Designing a minibinder for a methionine transporter subunit

The target was the ATP-binding subunit of a DL-methionine transporter from Gammaproteobacteria.

Target sequence: MDLSIPEDYQVRLQPTRVAGSYPLVRLEFTGATVDAPLMTQIARKYNIDVSILSSDLDYAGGVKFGMMVAEIFGNADDDEAAIRYLRENNVKVEVLGYVL

Starting binder sequence: QIIIVRVPDKNFNYFINRLFKALREEAEEEEEEEDETPTIYVEVEDEEDGEIDVFEVEPIRHKRRHPHAEIRIRNVSAEQQ

Predicted complex (target, then binder):
């Protein structure tokens, strides 16, 4: 079950990186990471653009939690560095595939 | 149409989340075509060093059988200097 992936993206999703494709990622935020400006930080640190395709941030019972599905637009090195930066800052990142 | 807002860096994710949900709700309710998507410039202040980054935030509405929203984010700080 592909949560929050638009149908147009699902049909273009490849399991491996091919020329002209970009990673589609699911980001999971918990606790303080919901308030951390990590999306702006990767855009500042690396030469990438980001497209947010789904966002669901919640605050209930004193617990912050959120999820985003995004496509990252950079060259392969910058995309990988951005993903690594997010993981180093306690964001769970699942690469769902690569979009043509 | 151009909209300029300033957002503390800690609120950026919530700003995007609220914008996304508003766009998704609008796309589900609209029966007619909207001609223009506004361009939003978001000034984000880093509380640690006071540095301000400017992001171009482009809301995109897809008019299909299963309409969905998309928000494109591009850092434009370097281009404005």
């Amino acid at each position: 079950m592909d949560l929050s992936i638009p149908e147009d993206y699902q049909v273009r999703l490849q399991p491996t990186r091919v020329a002209g494709s970009y990673p589609l990622v699911r980001l999971e935020f918990t606790g303080a990471t919901v308030d951390a400006p990590l999306m702006t930080q990767i855009a500042r640190k690396y030469n990438i653009d980001v497209s947010i395709l789904s966002s669901d941030l919640d605050y209930a019972g004193g617990v912050k939690f959120g999820m985003m599905v995004a496509e990252i637009f950079g060259n392969a090195d910058d995309d990988e560095a951005a993903i690594r930066y997010l993981r180093e800052n306690n964001v769970k990142v699942e690469v769902l595939g690569y979009v043509l | 149409q151009i909209i300029i807002v300033r957002v503390p860096d800690k609120n950026f994710n919530y700003f995007i989340n609220r914008l996304f949900k508003a766009l998704r709700e609008e796309a589900e309710e609209e029966e007619e075509e909207e001609d223009e998507t506004p361009t939003i410039y978001v000034e984000v202040e880093d509380e640690e060093d006071g540095e301000i980054d400017v992001f171009e935030v482009e809301p995109i509405r897809h008019k299909r059988r299963h309409p969905h929203a998309e928000i494109r984010i591009r850092n434009v700080s370097a281009e404005q200097q």

All structures and changes in binding described here came from computation, not measurement.

The first variant gave the binder arginine in place of Asn17, serine in place of Phe20 and leucine in place of Arg72. On the binder's first helix, Asn17 had hydrogen-bonded to target Ser55, Asp56 and Leu57, and Phe20 had covered target Leu53 through Ser55; Arg72 had made little contact. Predicted affinity fell sharply, so the starting design remained the incumbent, the best so far. No reliable binding arrangement emerged, perhaps because the helix lost polar and aromatic contacts together.

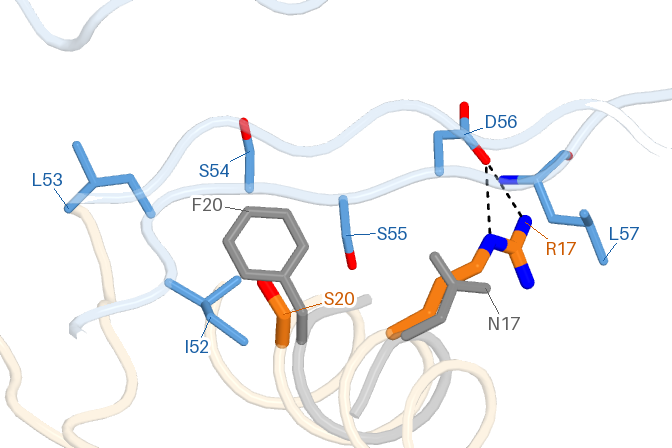
Arginine in place of Asn17 and serine in place of Phe20 beside target Ile52 through Leu57, with old side chains gray, new ones orange and target residues blue. Dashes in these pictures mark polar contacts in a single prediction; some don't hold up in repeat predictions, and the text doesn't count them.

Next came glutamate in place of Asp53, tyrosine in place of Arg64 and methionine in place of His68. Asp53 had formed a salt bridge with target Arg44, His68 had touched target Pro6, and Arg64, in a loop, had no lasting partner. Predicted binding was essentially unchanged, and the incumbent stayed. Glu53 preserved the charge and the bridge, while Met68 lost the proline contact, which may have contributed little.

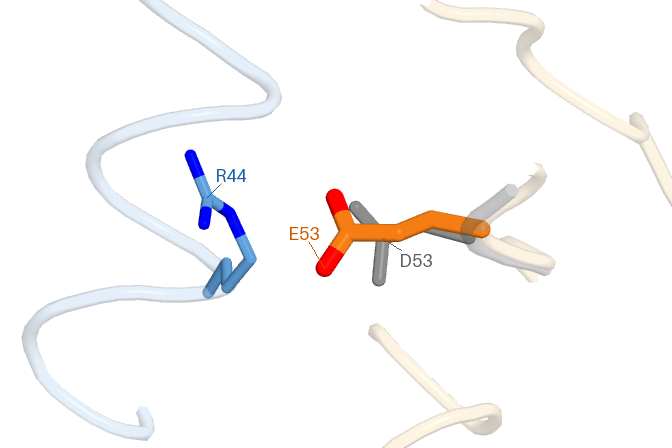
Glutamate in place of Asp53, with target Arg44.

The third variant had aspartate in place of Asn13, methionine in place of Phe20 and leucine in place of Glu45, which had no steady contact. Asn13, on the first helix, had hydrogen-bonded to the target backbone at Val34 and Ala36. The calculation disfavored this combination. Asp13 paired with target Lys64 instead, and Met20 missed target Leu53 and Ser54. Aspartate lacks asparagine's hydrogen-donating amide, which could explain the lost backbone bonds.

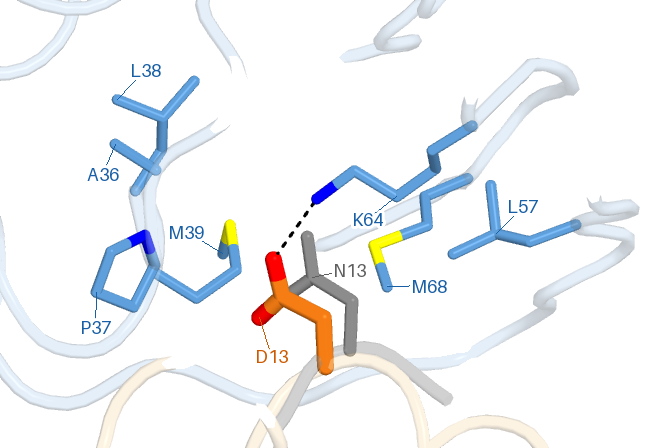
Aspartate in place of Asn13, with target Ala36, Lys64 and Met68.

Tyrosine in place of Asp9, which had rested on target Pro37, was paired with methionine in place of Asn13. Predicted affinity decreased. Tyr9 added hydrogen bonds to target Gln41 and Arg44, and Met13 touched target Met39 and Met68. These gains apparently did not repay the loss of asparagine's bonds and some packing elsewhere.

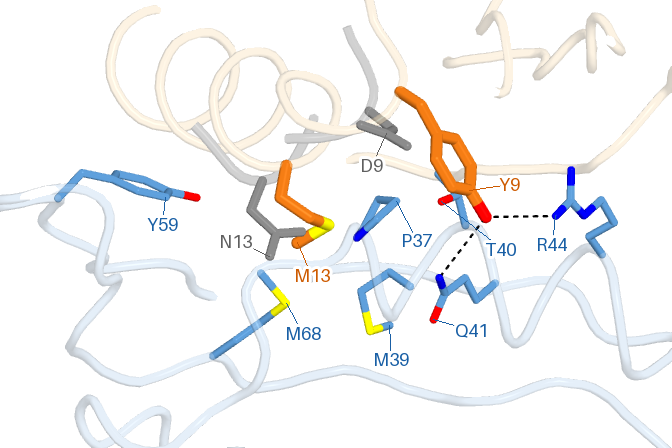
Methionine in place of Asn13 and tyrosine in place of Asp9, with target Pro37, Met39, Gln41 and Arg44.

Another variant carried glutamine in place of Phe12, whose ring had lain against target Met39 and Thr40, and tyrosine in place of Asn17. It was less likely to bind, by the model. Gln12 hydrogen-bonded to those same residues, and Tyr17 met target Asp56 and Leu57. A polar amide may be a poor substitute for a ring beside methionine, although either mutation could have been responsible.

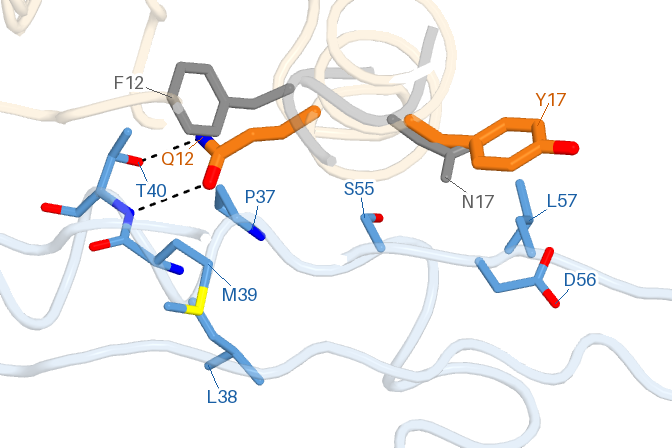
Glutamine in place of Phe12 and tyrosine in place of Asn17, with target Met39, Thr40, Asp56 and Leu57.

The sixth variant put methionine in place of Phe55 and arginine in place of His68, on the binder's third and fourth strands. Phe55 had contacted target Thr40 and Ala43, and His68 target Pro6. Predicted binding improved, and both mutations entered the incumbent. Arg68 kept the proline contact, reached target Tyr9 and formed a salt bridge with target Asp8, whereas Met55 retained only target Thr40. The new charge pair was a plausible cause, though it was not tested alone.

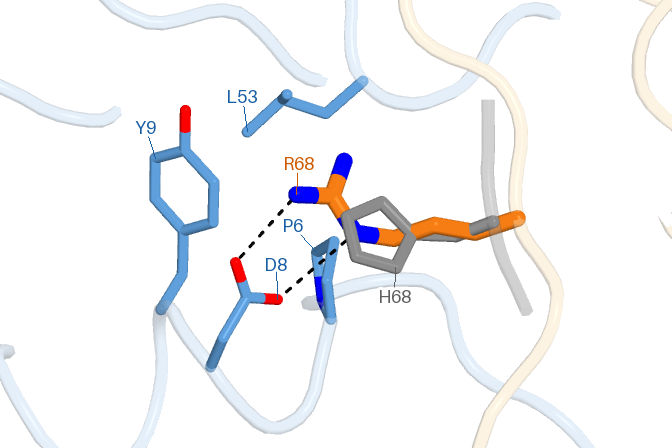
Arginine in place of His68, with target Pro6, Asp8, Tyr9 and Leu53.

This incumbent then received tyrosine in place of Asn13, isoleucine in place of Arg68 and phenylalanine in place of Ile71, whose backbone had paired with that of target Ile52. The calculation strongly disfavored the result and could not place the binder with confidence. Removing the bridge to target Asp8 while adding bulky rings may have disrupted the fit.

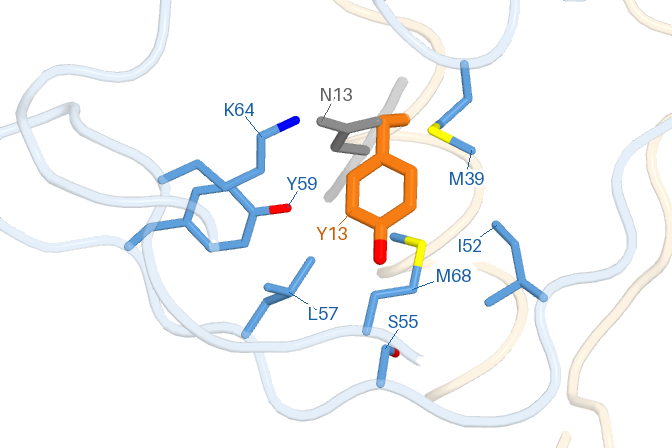
Tyrosine in place of Asn13, with target Met39, Leu57 and Met68.

The eighth variant had phenylalanine in place of Asn17, isoleucine in place of Glu51 and lysine in place of Arg61. In the incumbent, Asn17 had hydrogen-bonded to target Ser55 and Leu57, Glu51 had paired with target Arg44, and Arg61 had no steady partner. Predicted affinity increased, and all three mutations were carried forward. Phe17 nestled among target Phe29, Ser55, Asp56, Leu57, Gly66 and Met68, while Ile51 and Lys61 made no lasting contact. Covering this largely nonpolar patch probably outweighed the polar contacts lost, although the ring's contribution was not isolated.

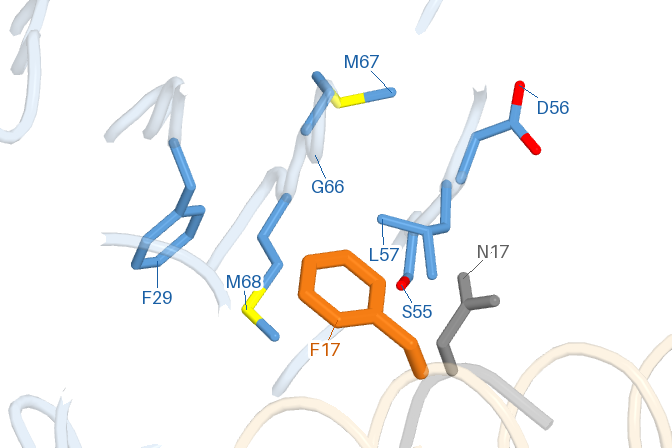
Phenylalanine in place of Asn17, with target Phe29, Leu57, Gly66 and Met68.

Arginine in place of Ile3, glutamate in place of Ile51 and valine in place of Ala69 followed. Of these strand residues, only Ala69 had even grazed the target, at Ile52 and Leu53. Predicted binding was reduced. The replacements were just as peripheral, and contacts were gained elsewhere, so the interface offered no explanation.

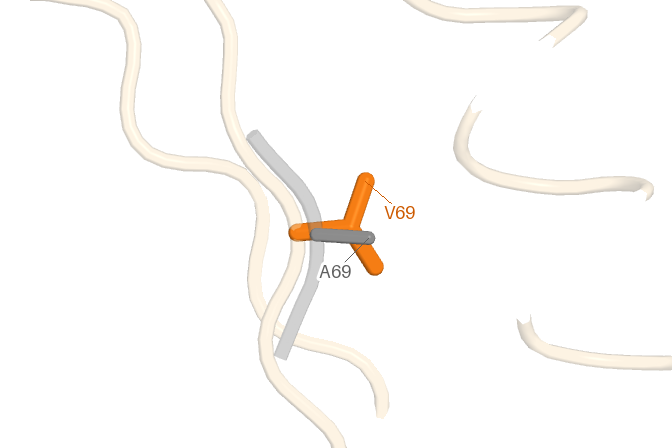
Valine in place of Ala69, with no target residue near enough to draw.

The tenth variant combined glycine in place of Lys10 with methionine in place of Phe20. Lys10 had only brushed target Asp35 through Pro37, while Phe20 had spanned target Ile52 through Ser55. The model rated it less likely to bind than the incumbent. Met20 no longer reached target Leu53, suggesting that a broad ring covered this strand better. Glycine might also have destabilized the helix.

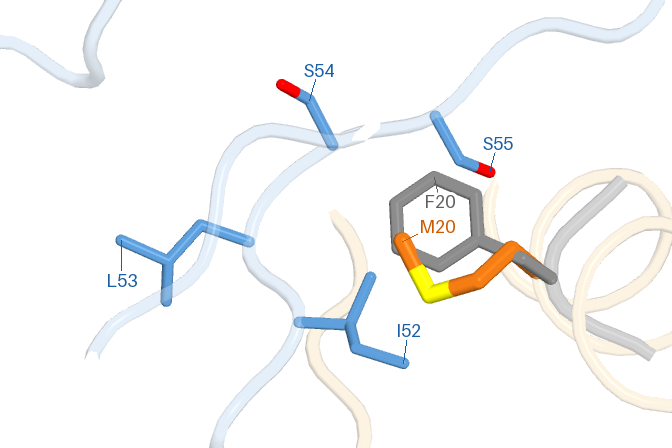
Methionine in place of Phe20, with target Ile52 through Ser55.

Methionine in place of Phe20 was also tried with arginine in place of Tyr14 and glutamate in place of Asp46. Tyr14 had leaned on target Leu57, and Asp46 by then had no steady contact. Predicted affinity dropped. Arg14 bridged to target Asp35 but sat near the positive target Lys64, where repulsion may have offset the gain. Met20 again missed target Leu53.

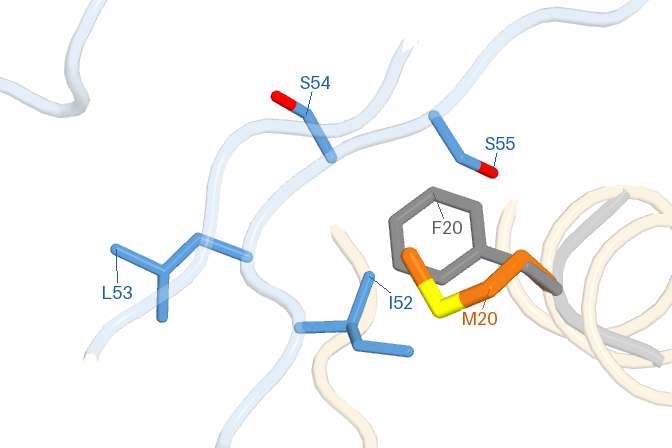
Methionine in place of Phe20, beside target Ile52, Leu53, Ser54 and Ser55.

The twelfth variant brought together glycine in place of Lys10, glutamate in place of Ile51 and valine in place of Ala69, all at sites with little or no target contact. It was disfavored by the calculation. The new residues remained marginal, and binder Asp9 lost its hydrogen bond to target Thr40. The contacts explained little; the cost may have lain in the binder's own fold.

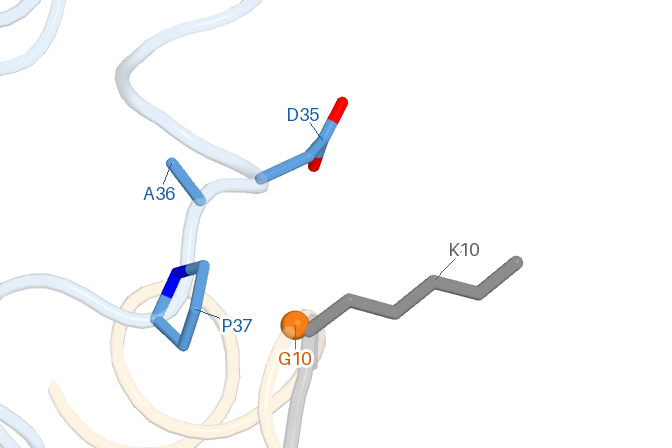
Glycine in place of Lys10, with target Asp35, Ala36 and Pro37.

Aspartate in place of Lys10 came next, with alanine in place of Ile73. On the fourth strand, Ile73 had paired backbones with target Val50 and pressed against target Ile52. Predicted binding was greatly reduced, and the model settled on no dependable complex. Alanine was possibly too small to support the strand pairing, and Asp10 might have repelled target Asp35.

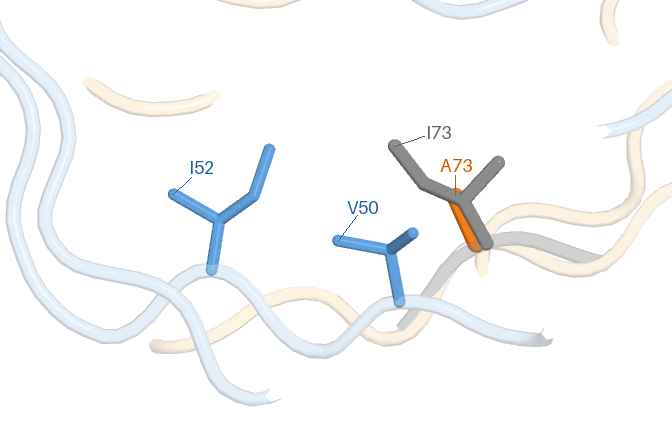
Alanine in place of Ile73, overlaid on the incumbent's pose, with target Val50 and Ile52.

The fourteenth variant held tryptophan in place of Asn13, which in this incumbent had touched target Met39, and asparagine in place of Ile73. By the model, it was far less likely to bind. Its position was too uncertain to assign contacts, but crowding by tryptophan and lost nonpolar packing against target Ile52 were both plausible.

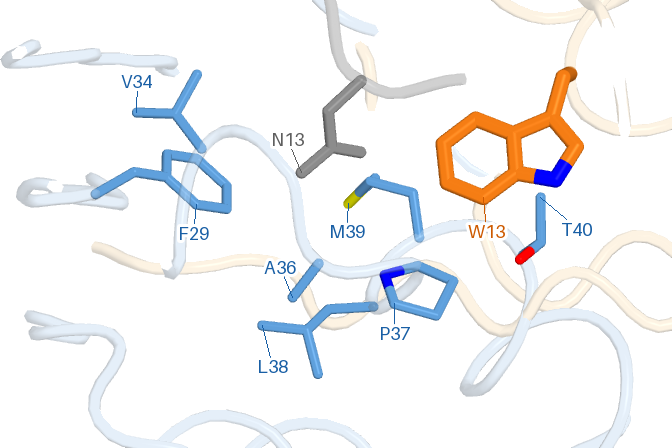
Tryptophan in place of Asn13, overlaid on the incumbent's pose, with target Phe29, Val34, Ala36 and Met39.

Arginine in place of Tyr14 and methionine in place of Phe20 were then joined by valine in place of Ala69, removing the rings that had met target Leu57 and Ile52 through Ser55. Predicted affinity declined. Arg14 bonded to target Asp35 and Tyr59 but still lay near target Lys64, and Met20 fell short of target Leu53. Added polar contacts again seemed not to replace aromatic packing.

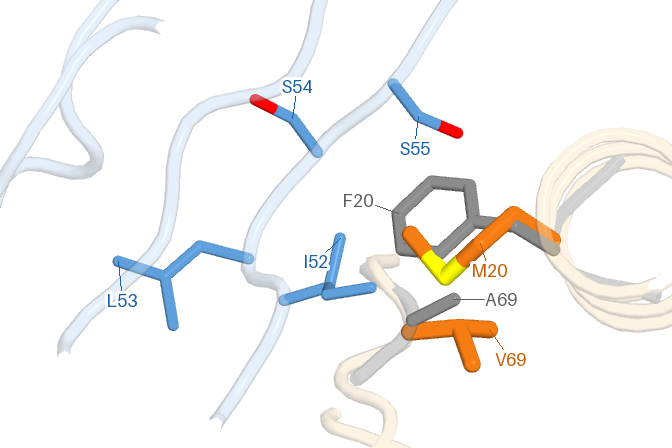
Methionine in place of Phe20 and valine in place of Ala69, with target Ile52 through Ser55.

The sixteenth variant used leucine in place of Asn13, asparagine in place of Val44 and leucine in place of Ile71. The old residues had contacted target Met39, Thr40 and Ile52, respectively. The calculation heavily disfavored it and gave no trustworthy arrangement. Leucine suits strands less well than isoleucine, which might have weakened the backbone pairing, but the other mutations could equally have contributed.

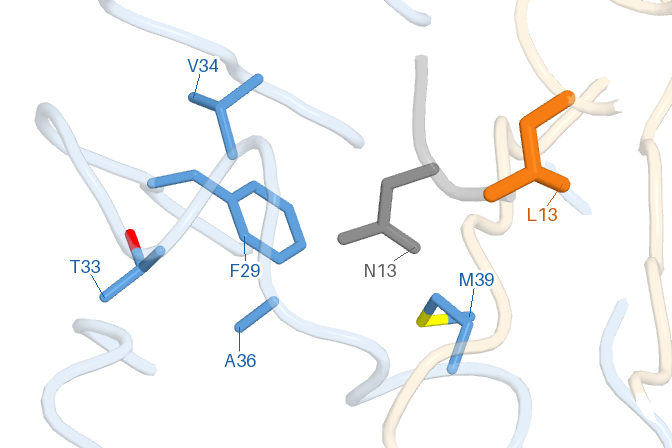
Leucine in place of Asn13, overlaid on the incumbent's pose, with target Phe29, Val34, Ala36 and Met39.

The binder next received valine in place of its own Ile52, isoleucine in place of Glu70 and asparagine in place of Arg74. The first had only skimmed target Arg44, Glu70 had hydrogen-bonded to target Ser51 and touched target Leu53, and Arg74 had lain against target Asp49. Predicted affinity decreased steeply, leaving the binder's placement unresolved. Isoleucine's side chain cannot hydrogen-bond, and asparagine lacks arginine's reach and charge, so the fourth strand probably lost support.

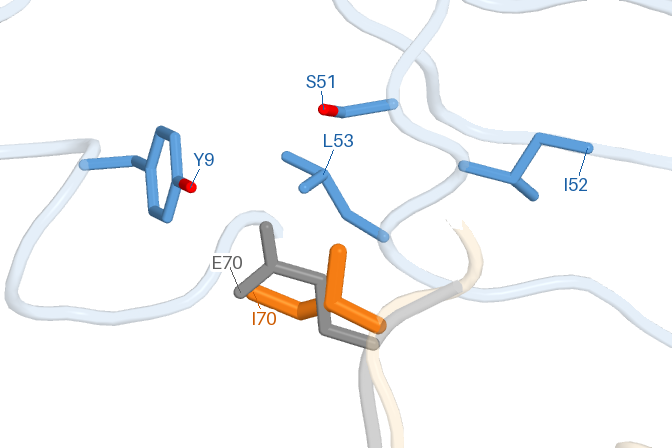
Isoleucine in place of Glu70, with target Tyr9 and Ser51 through Leu53.

The eighteenth variant had serine in place of Phe20, tryptophan in place of Arg68 and phenylalanine in place of Asn75. Phe20 had covered target Ile52 through Ser55, Arg68 had engaged target Pro6 and Asp8, and Asn75 had touched target Ala43. Predicted binding was much reduced, with no convincing complex. Losing both an aromatic contact and a salt bridge was a likely reason.

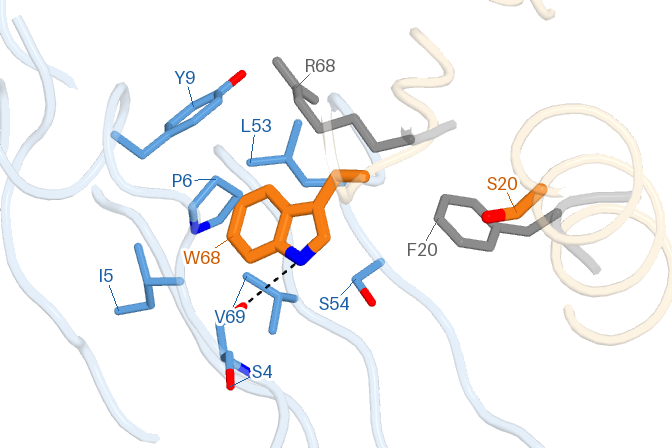
Tryptophan in place of Arg68 and serine in place of Phe20, with target Pro6, Tyr9, Leu53 and Ser54.

The best design overall was the eighth variant, which the calculation strongly favored over the start. It carried Phe17, Ile51, Met55, Lys61 and Arg68.

Its sequence: QIIIVRVPDKNFNYFIFRLFKALREEAEEEEEEEDETPTIYVEVEDEEDGIIDVMEVEPIKHKRRHPRAEIRIRNVSAEQQ

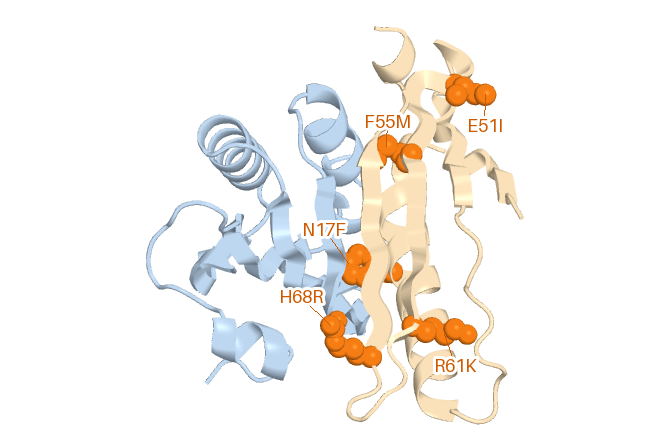
The whole final complex, with the target pale blue, the binder pale orange and side chains that differ from the start as orange spheres.

The predictions favored a binder that held the target's Asp49 to Leu57 strand with both a strand and a helix. Binder Ile71 and Ile73 paired backbones with target Ile52 and Val50, supported by a hydrogen-bond acceptor at binder position 70 and a long, positive side chain at 74. On the helix, phenylalanines at 12, 17 and 20 covered target Met39, the patch around target Phe29 and Met68, and the strand itself, while position 13 did best as a small, neutral asparagine. Complementary charges completed the interface, with binder Arg68 facing target Asp8 and an acidic residue at binder position 53 facing target Arg44.

The calculation disfavored every variant that replaced binder Asn13, Ile71 or Ile73, removed the ring from Phe12, Tyr14 or Phe20, or changed Glu70 and Arg74 together. Because mutations always came in groups, each of these cautions was an inference, best supported at binder positions 13 and 20, where different replacements repeatedly accompanied lower predicted affinity.